A protein surface that mixes an exposed strand edge, aromatic rings and acidic loops sets a binder three chemical tasks: pairing with backbone, covering nonpolar surface and accommodating charge. Such a surface lies on a cyclic nucleotide-binding protein from an unclassified Chryseobacterium, addressed here with an 87-residue minibinder. All structures and binding effects are computed rather than measured, and they may be mistaken.

Target sequence: MITDENVLLQLGAFYEHYPAKEIIFQNGDIPHFFIQICSGTVELNNYHDDGREFTLNILSEGDSIGESLLFGDKNYPMNAVAKTDCTVIKLAKSSFLELVNSNREISSQLLEHLSDRLYYKYTMLFNRYSE

Starting binder: DKTRRTIILKFLDKDFDIRIFYSRDNEKEREAARKAVKELVELFQYLKAEGYSADEIFEALKEKIESFKEEFKKKGLDIKIKIELVK

Computed backbone of the complex, before any changes:
Amino acid sequence: MITDENVLLQLGAFYEHYPAKEIIFQNGDIPHFFIQICSGTVELNNYHDDGREFTLNILSEGDSIGESLLFGDKNYPMNAVAKTDCTVIKLAKSSFLELVNSNREISSQLLEHLSDRLYYKYTMLFNRYSE
Amino acid sequence: DKTRRTIILKFLDKDFDIRIFYSRDNEKEREAARKAVKELVELFQYLKAEGYSADEIFEALKEKIESFKEEFKKKGLDIKIKIELVK
């Protein structure tokens, strides 16, 4: 999801720099911010019960991170780790929710984005059952 | 193993550059740094909404940072925070 940085800055967004290997958030953390990648690469991952790491996704410039978890009373179900030096733009959860609620173009873009991710997940599940 | 996070708050033609230095392998330091970032951002946004000047906000953030330094020292956490106005 790509949201205009100038719109975010007008609403009180700020930049944060994460060096490579730094944890952006962990499984179980409370989501406090909308997060969008300005530069660098972020890995979404988790761990099996035996401690083996598995990669859920690799995200880069223009991607948002975990924004679906800002709706409702959910904590992050995965880790987000900087794979390279990263810069992100962050907007407080309350400000992001107000933006989505007051701006039809942004809420339509978010709905389309979430719809595409849901469709992808269904196709991945279907492929698993077809094999 | 030490890491540095840099937070840039933009207001008018100025950047408030906040640098926080802590041990990424120390869960208590990482969580304390996270909490400090959240509270500094909240204070910044509150003061901006109340119509304070950049210089007034800078001094308020400096004062809040000194409060965090005392808290970290009390808890035995090796966390450093610096702030400067840039541009």

The binder's first strand pairs with target Y15 and H17, while its first helix runs past target F14, D29 and H32. Each trial makes replacements in the reference, the best binder so far, and is judged against it.

In trial 1, R5V+I8V+R34E+V41A is predicted to be unfavorable for binding. The variant has no reliable pose, so only the old contacts offer clues. Binder R5 and R34 form salt bridges with target E16 and D29; valine cannot keep the first, and glutamate would bring like charge to the second. These are plausible costs, but the four replacements cannot be separated.

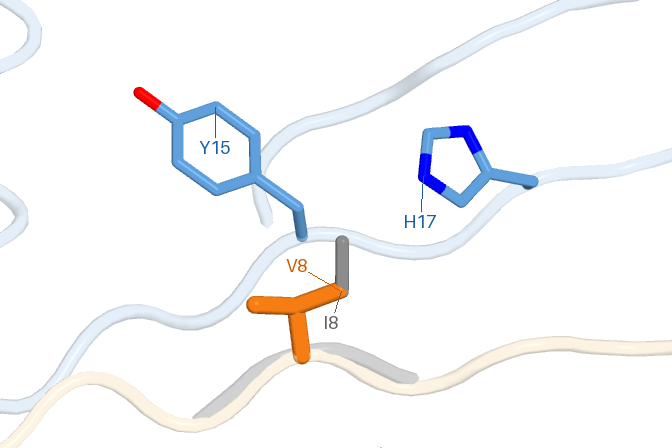
I8V near target Y15 and H17, with the variant overlaid on the earlier pose; in close-ups the old side chain is gray, the new one orange and the target's residues blue. Throughout, dashed lines are the polar contacts of just the one model drawn; the discussion ignores those that don't recur across predictions.

In trial 2, the K10R substitution reduces predicted affinity for the target. Binder K10 rests against target L9 and Y15, whereas the arginine variant cannot be placed with confidence. Both residues are positive, which suggests that lysine's slender, flexible shape matters here.

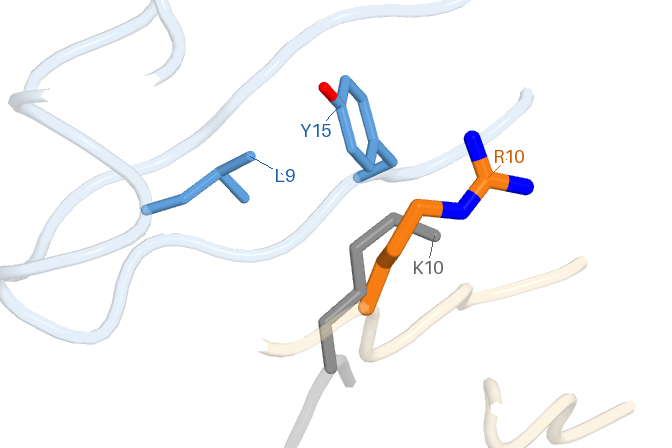
K10R beside target L9 and Y15.

Trial 3 introduces R30A+K38L, and predicted affinity rises; the variant becomes the reference. Binder position 30 gives up its hydrogen bond to target Q26, and position 38 moves from target H32 to F33, a ring well suited to leucine. The pose also shifts, with binder R24 reaching target Q26 and D29 as binder R34 loses its salt bridge. Neither replacement can take sole credit.

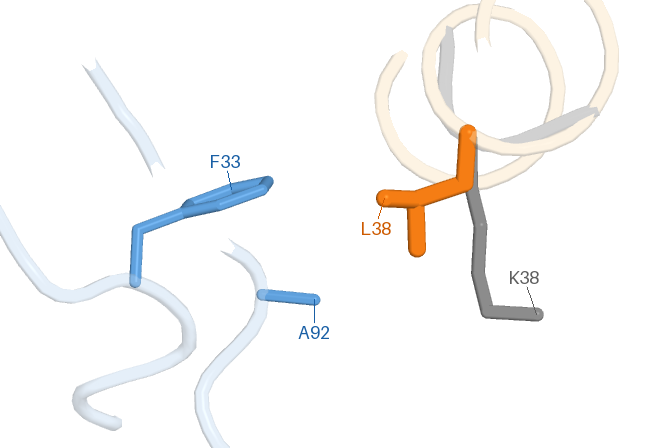
K38L near target F33 and A92, with the old binder overlaid on the new pose.

In trial 4, the modelled grip of the K10I+R24P variant on the target loosens sharply. No dependable pose emerges. Proline cannot reproduce binder R24's hydrogen bond to target Q26 or its salt bridge with D29, and it restricts the loop backbone. Isoleucine meanwhile replaces the lysine lying on target Y15, so either change could be responsible.

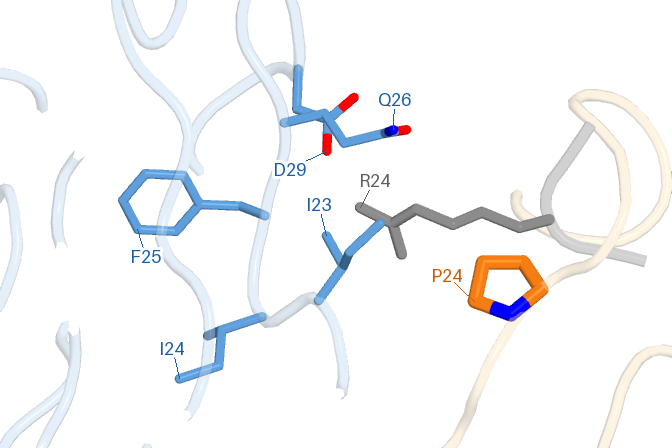
R24P near target I23, Q26 and D29, with the variant overlaid on the earlier pose.

In trial 5, R19N+Y46K+K48F yields a stronger predicted binder, and all three replacements carry forward. None of these positions touches the target consistently before or after, so the contacts leave the gain unexplained.

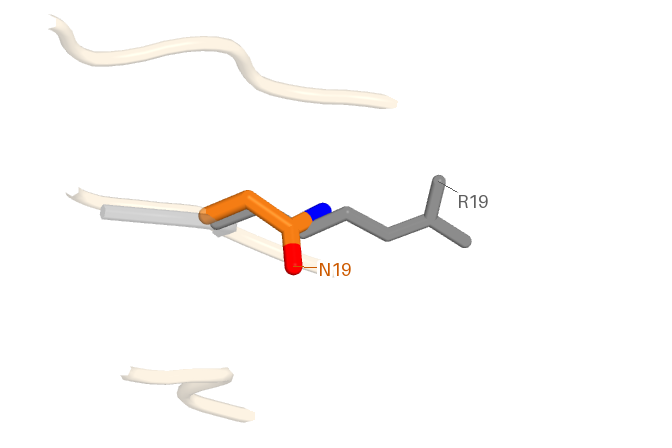
R19N, with no target residue near enough to be drawn.

In trial 6, V41G is predicted to be favorable and is retained. Valine lies against target F14, while glycine only grazes F14 and F33. The pose shifts, and binder R5 gains a hydrogen bond to target Y18. Although glycine usually destabilizes a helix, removing bulk here may let the binder settle better against the two rings.

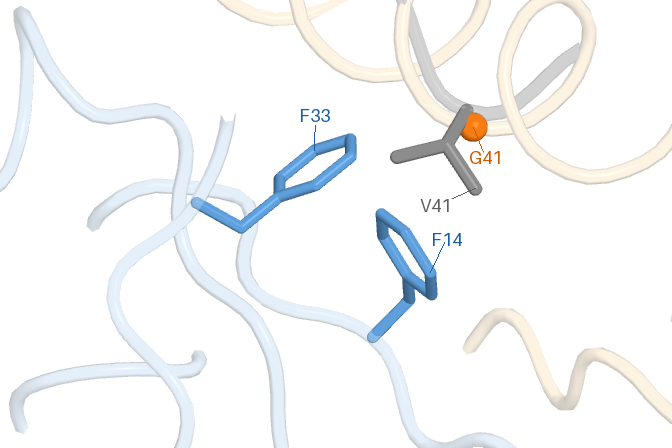
V41G beside target F14 and F33, with the old binder overlaid on the new pose.

In trial 7, the A30H substitution enhances predicted affinity and enters the reference. Alanine makes no lasting contact, but histidine hydrogen-bonds to target E22 and lies against E22 and I23. Its ring offers both a hydrogen-bond donor and a flat face, a likely match for neighboring acidic and nonpolar residues. Binder R5 also gains a salt bridge with E22, while binder T3 moves from E22 to target P19.

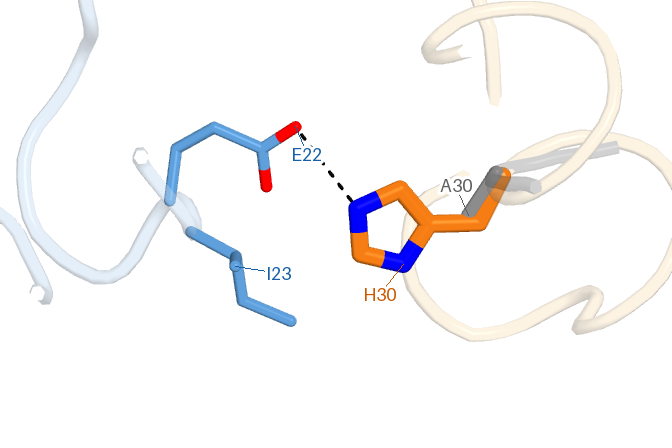
A30H beside target E22 and I23.

Trial 8 combines I8W+K10V+G41Y, and predicted affinity falls steeply. Binder positions 8 and 10 still touch target Y15, and the new tyrosine meets target F14 and F33 and hydrogen-bonds to E16. Farther along, however, contacts with target P19 and E22 are lost. Bulk at 41 may prop the surfaces apart, though the strand replacements could also contribute. Added local contacts need not improve an interface.

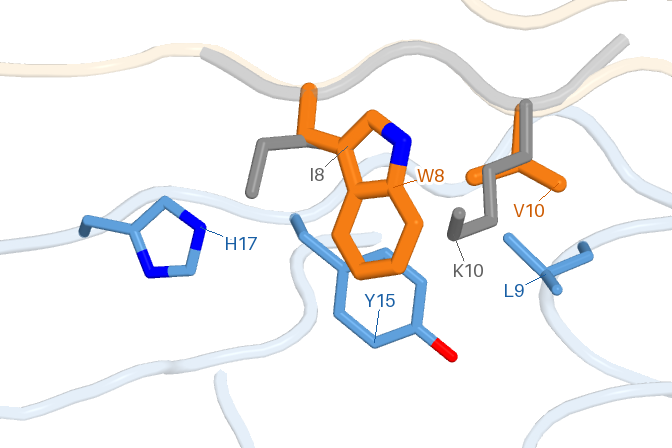
I8W and K10V near target L9, Y15 and H17.

In trial 9, the modelled grip of the F44Y+Q45M variant neither tightens nor loosens, and the reference stands. Tyrosine covers target G12 and F14 as phenylalanine does. Methionine gives up glutamine's hydrogen bonds to the backbone of target G12 and A92 but lies against both and F14, perhaps an even exchange of polar for nonpolar contact.

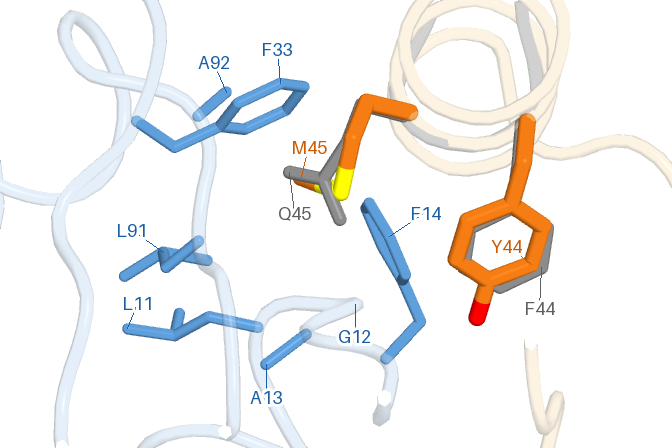
Q45M and F44Y near target G12, F14 and A92.

In trial 10, R24A leaves a much weaker predicted binder. In the reference, this loop arginine hydrogen-bonds to the backbone of target K21 and lies along K21 and E22. Alanine reaches neither, and binder Y22 also loses its hydrogen bond to target E22. This single replacement suggests that arginine's length and donor groups secure one end of the interface.

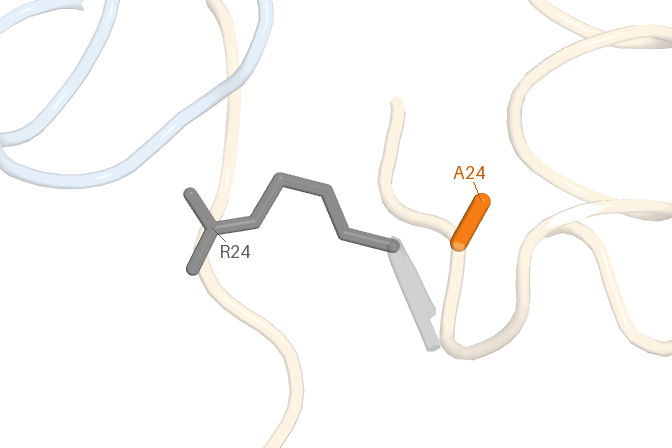
R24A, with the old binder overlaid on the new pose and no target residue near enough to be drawn.

In trial 11, T6L is computed to be unfavorable. The backbone hydrogen bond to target H17 survives, but neighboring binder R5 loses its hydrogen bond to target Y18. Threonine branches at its beta carbon, which favors an extended strand, and leucine may support that geometry less well.

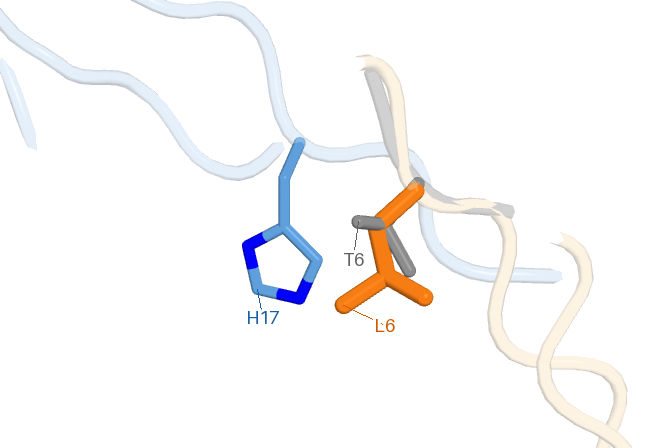
T6L beside target H17.

In trial 12, the combined substitution I7M+Y22R+V37R+F48V greatly reduces predicted affinity, and the binder's placement becomes uncertain. In the reference, binder I7 covers target F14 and E16, Y22 hydrogen-bonds to target E22, and V37 brushes target E16. Binder F48 by now rests on target Q10, L11 and G12, a patch that valine would probably cover less fully. With so much disturbed, no single cause can be assigned.

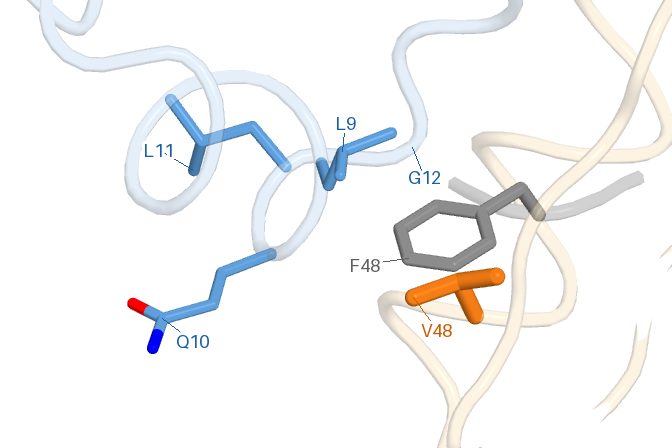
F48V near target L9, Q10, L11 and G12.

Trial 13 makes Q45H, and predicted affinity stays about level, so glutamine remains. Histidine lacks the hydrogen bonds to target G12 and A92, but still touches A92 and finds a new partner in target S94. Together with the methionine variant, this suggests a tolerant position.

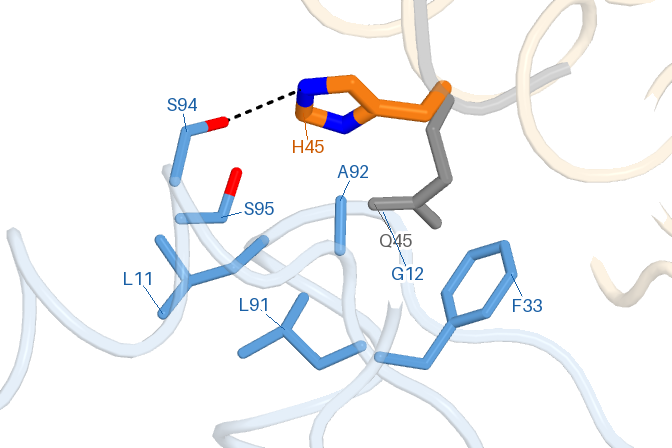
Q45H near target G12, A92 and S94.

In trial 14, the modelled grip of the T3L+G41A+E42L+F44Y variant tightens, making it the reference. Binder L3 stays on target P19, and A41 makes fuller contact with target F14 and F33 while remaining small. Binder L42 gives up a hydrogen bond to target H32 but lays an uncharged side chain against H32 and F33. The hydroxyl-bearing Y44 adds a hydrogen bond to the backbone of target G12. Each change is chemically reasonable, but the gain belongs to the group, particularly since F44Y brings none when paired with Q45M.

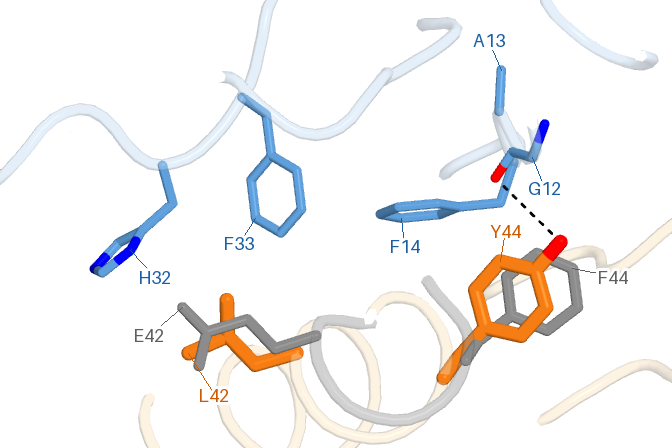
F44Y and E42L near target G12, F14, H32 and F33.

In trial 15, I81A leaves an equally good binder by prediction and is not adopted. The position lies on the binder's third strand, and neither side chain engages the target, which fits the lack of effect.

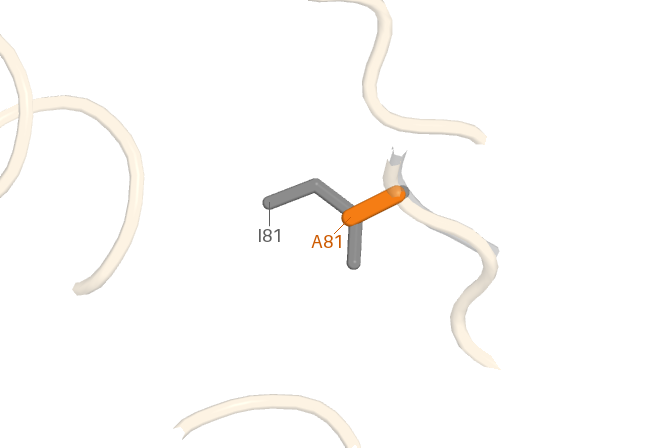
I81A, with no target residue near enough to be drawn.

In trial 16, T6F is predicted to be unfavorable. Phenylalanine keeps the backbone bond and adds contact with target H17, yet binder R24 and R34 lose their packing against target K21 and I23. As with leucine, a larger side chain without beta branching seems to unsettle contacts elsewhere.

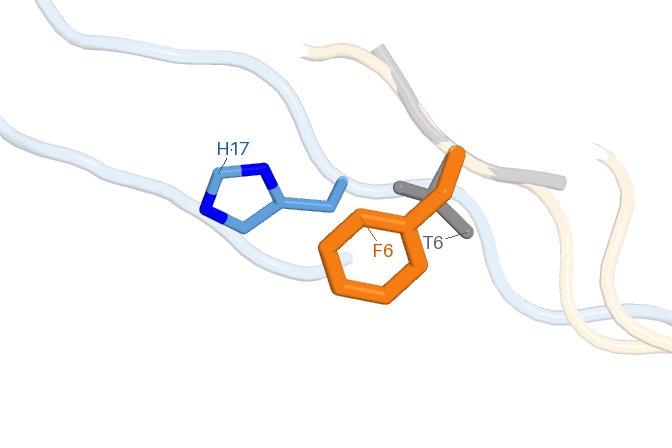
T6F beside target H17.

In trial 17, the K10Y+H30Q+R34E substitution markedly reduces predicted affinity, and the pose shifts. Binder Y10 still lies on target Y15, but Q30 loses histidine's bond to target E22 and merely skims Q26. Binder E34 abandons all of arginine's contacts with target I23, Q26 and D29. Repulsion from D29 would fit both variants containing R34E, although neither isolates it.

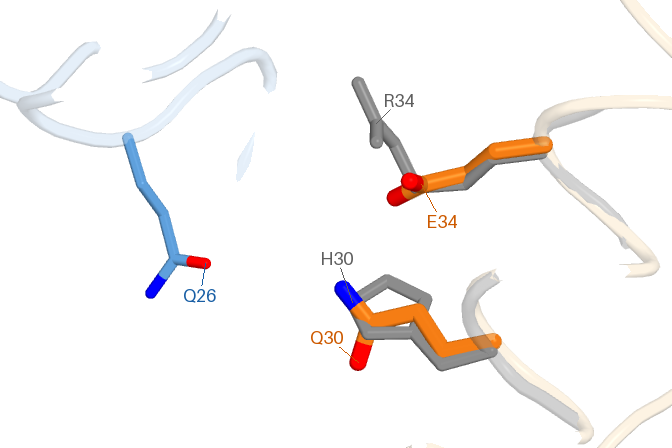
R34E and H30Q near target Q26, with the old binder overlaid on the new pose.

Trial 18 makes I8K, and predicted affinity drops. Lysine preserves both the backbone bond and the packing against target Y15, but hydrogen bonds from binder R5 to target Y18 and from binder Y44 to target G12 disappear. The local contacts do not explain the loss; isoleucine's nonpolar shape may hold the strand better.

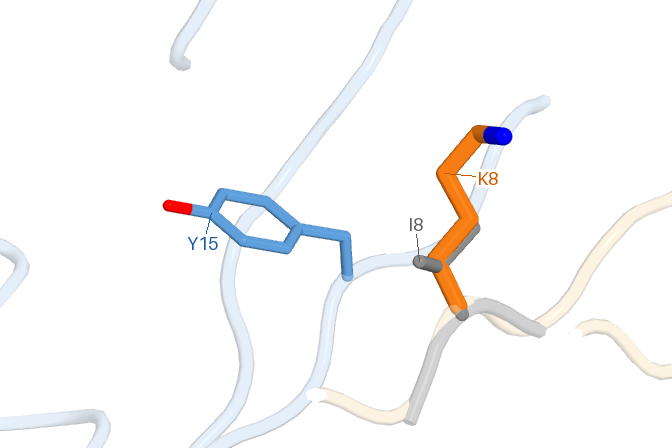
I8K beside target Y15.

The best design overall is the reference from trial 14. It differs from the start by T3L+R19N+R30H+K38L+V41A+E42L+F44Y+Y46K+K48F, has a confidently modelled interface and is predicted to bind far better.

Final binder: DKLRRTIILKFLDKDFDINIFYSRDNEKEHEAARKAVLELALLYQKLFAEGYSADEIFEALKEKIESFKEEFKKKGLDIKIKIELVK

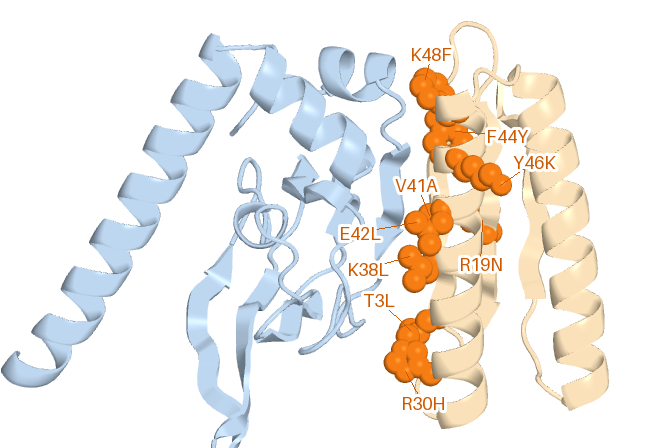
The final complex, with the target pale blue, the binder pale orange and side chains that differ from the start as orange spheres.

For this target, the predictions favor a strand that pairs with target Y15 and H17 through binder I8 and T6, with binder I7 and L9 covering target F14 and a slender K10 resting on target L9 and Y15. Toward the target's acidic residues they favor hydrogen-bond donors and positive charge: binder R5 at target E16 and Y18, binder Y22 and H30 at target E22, and binder R34 at target Q26 and D29. Binder R24 on the target's A20–K21 loop and H30 both have support from single replacements.

Along the helix, the predictions favor glycine or alanine at binder position 41, facing target F14 and F33. Larger side chains surround it, though their support comes from grouped changes: leucines at 38 and 42 near target H32 and F33, and aromatic rings at 44 and 48 near target G12. Binder positions 45 and 81 appear tolerant. The predictions argue against shortening R24, putting leucine or phenylalanine at 6, lysine at 8 or arginine at 10, and, less certainly, against a bulky residue at 41 or an acid at 34.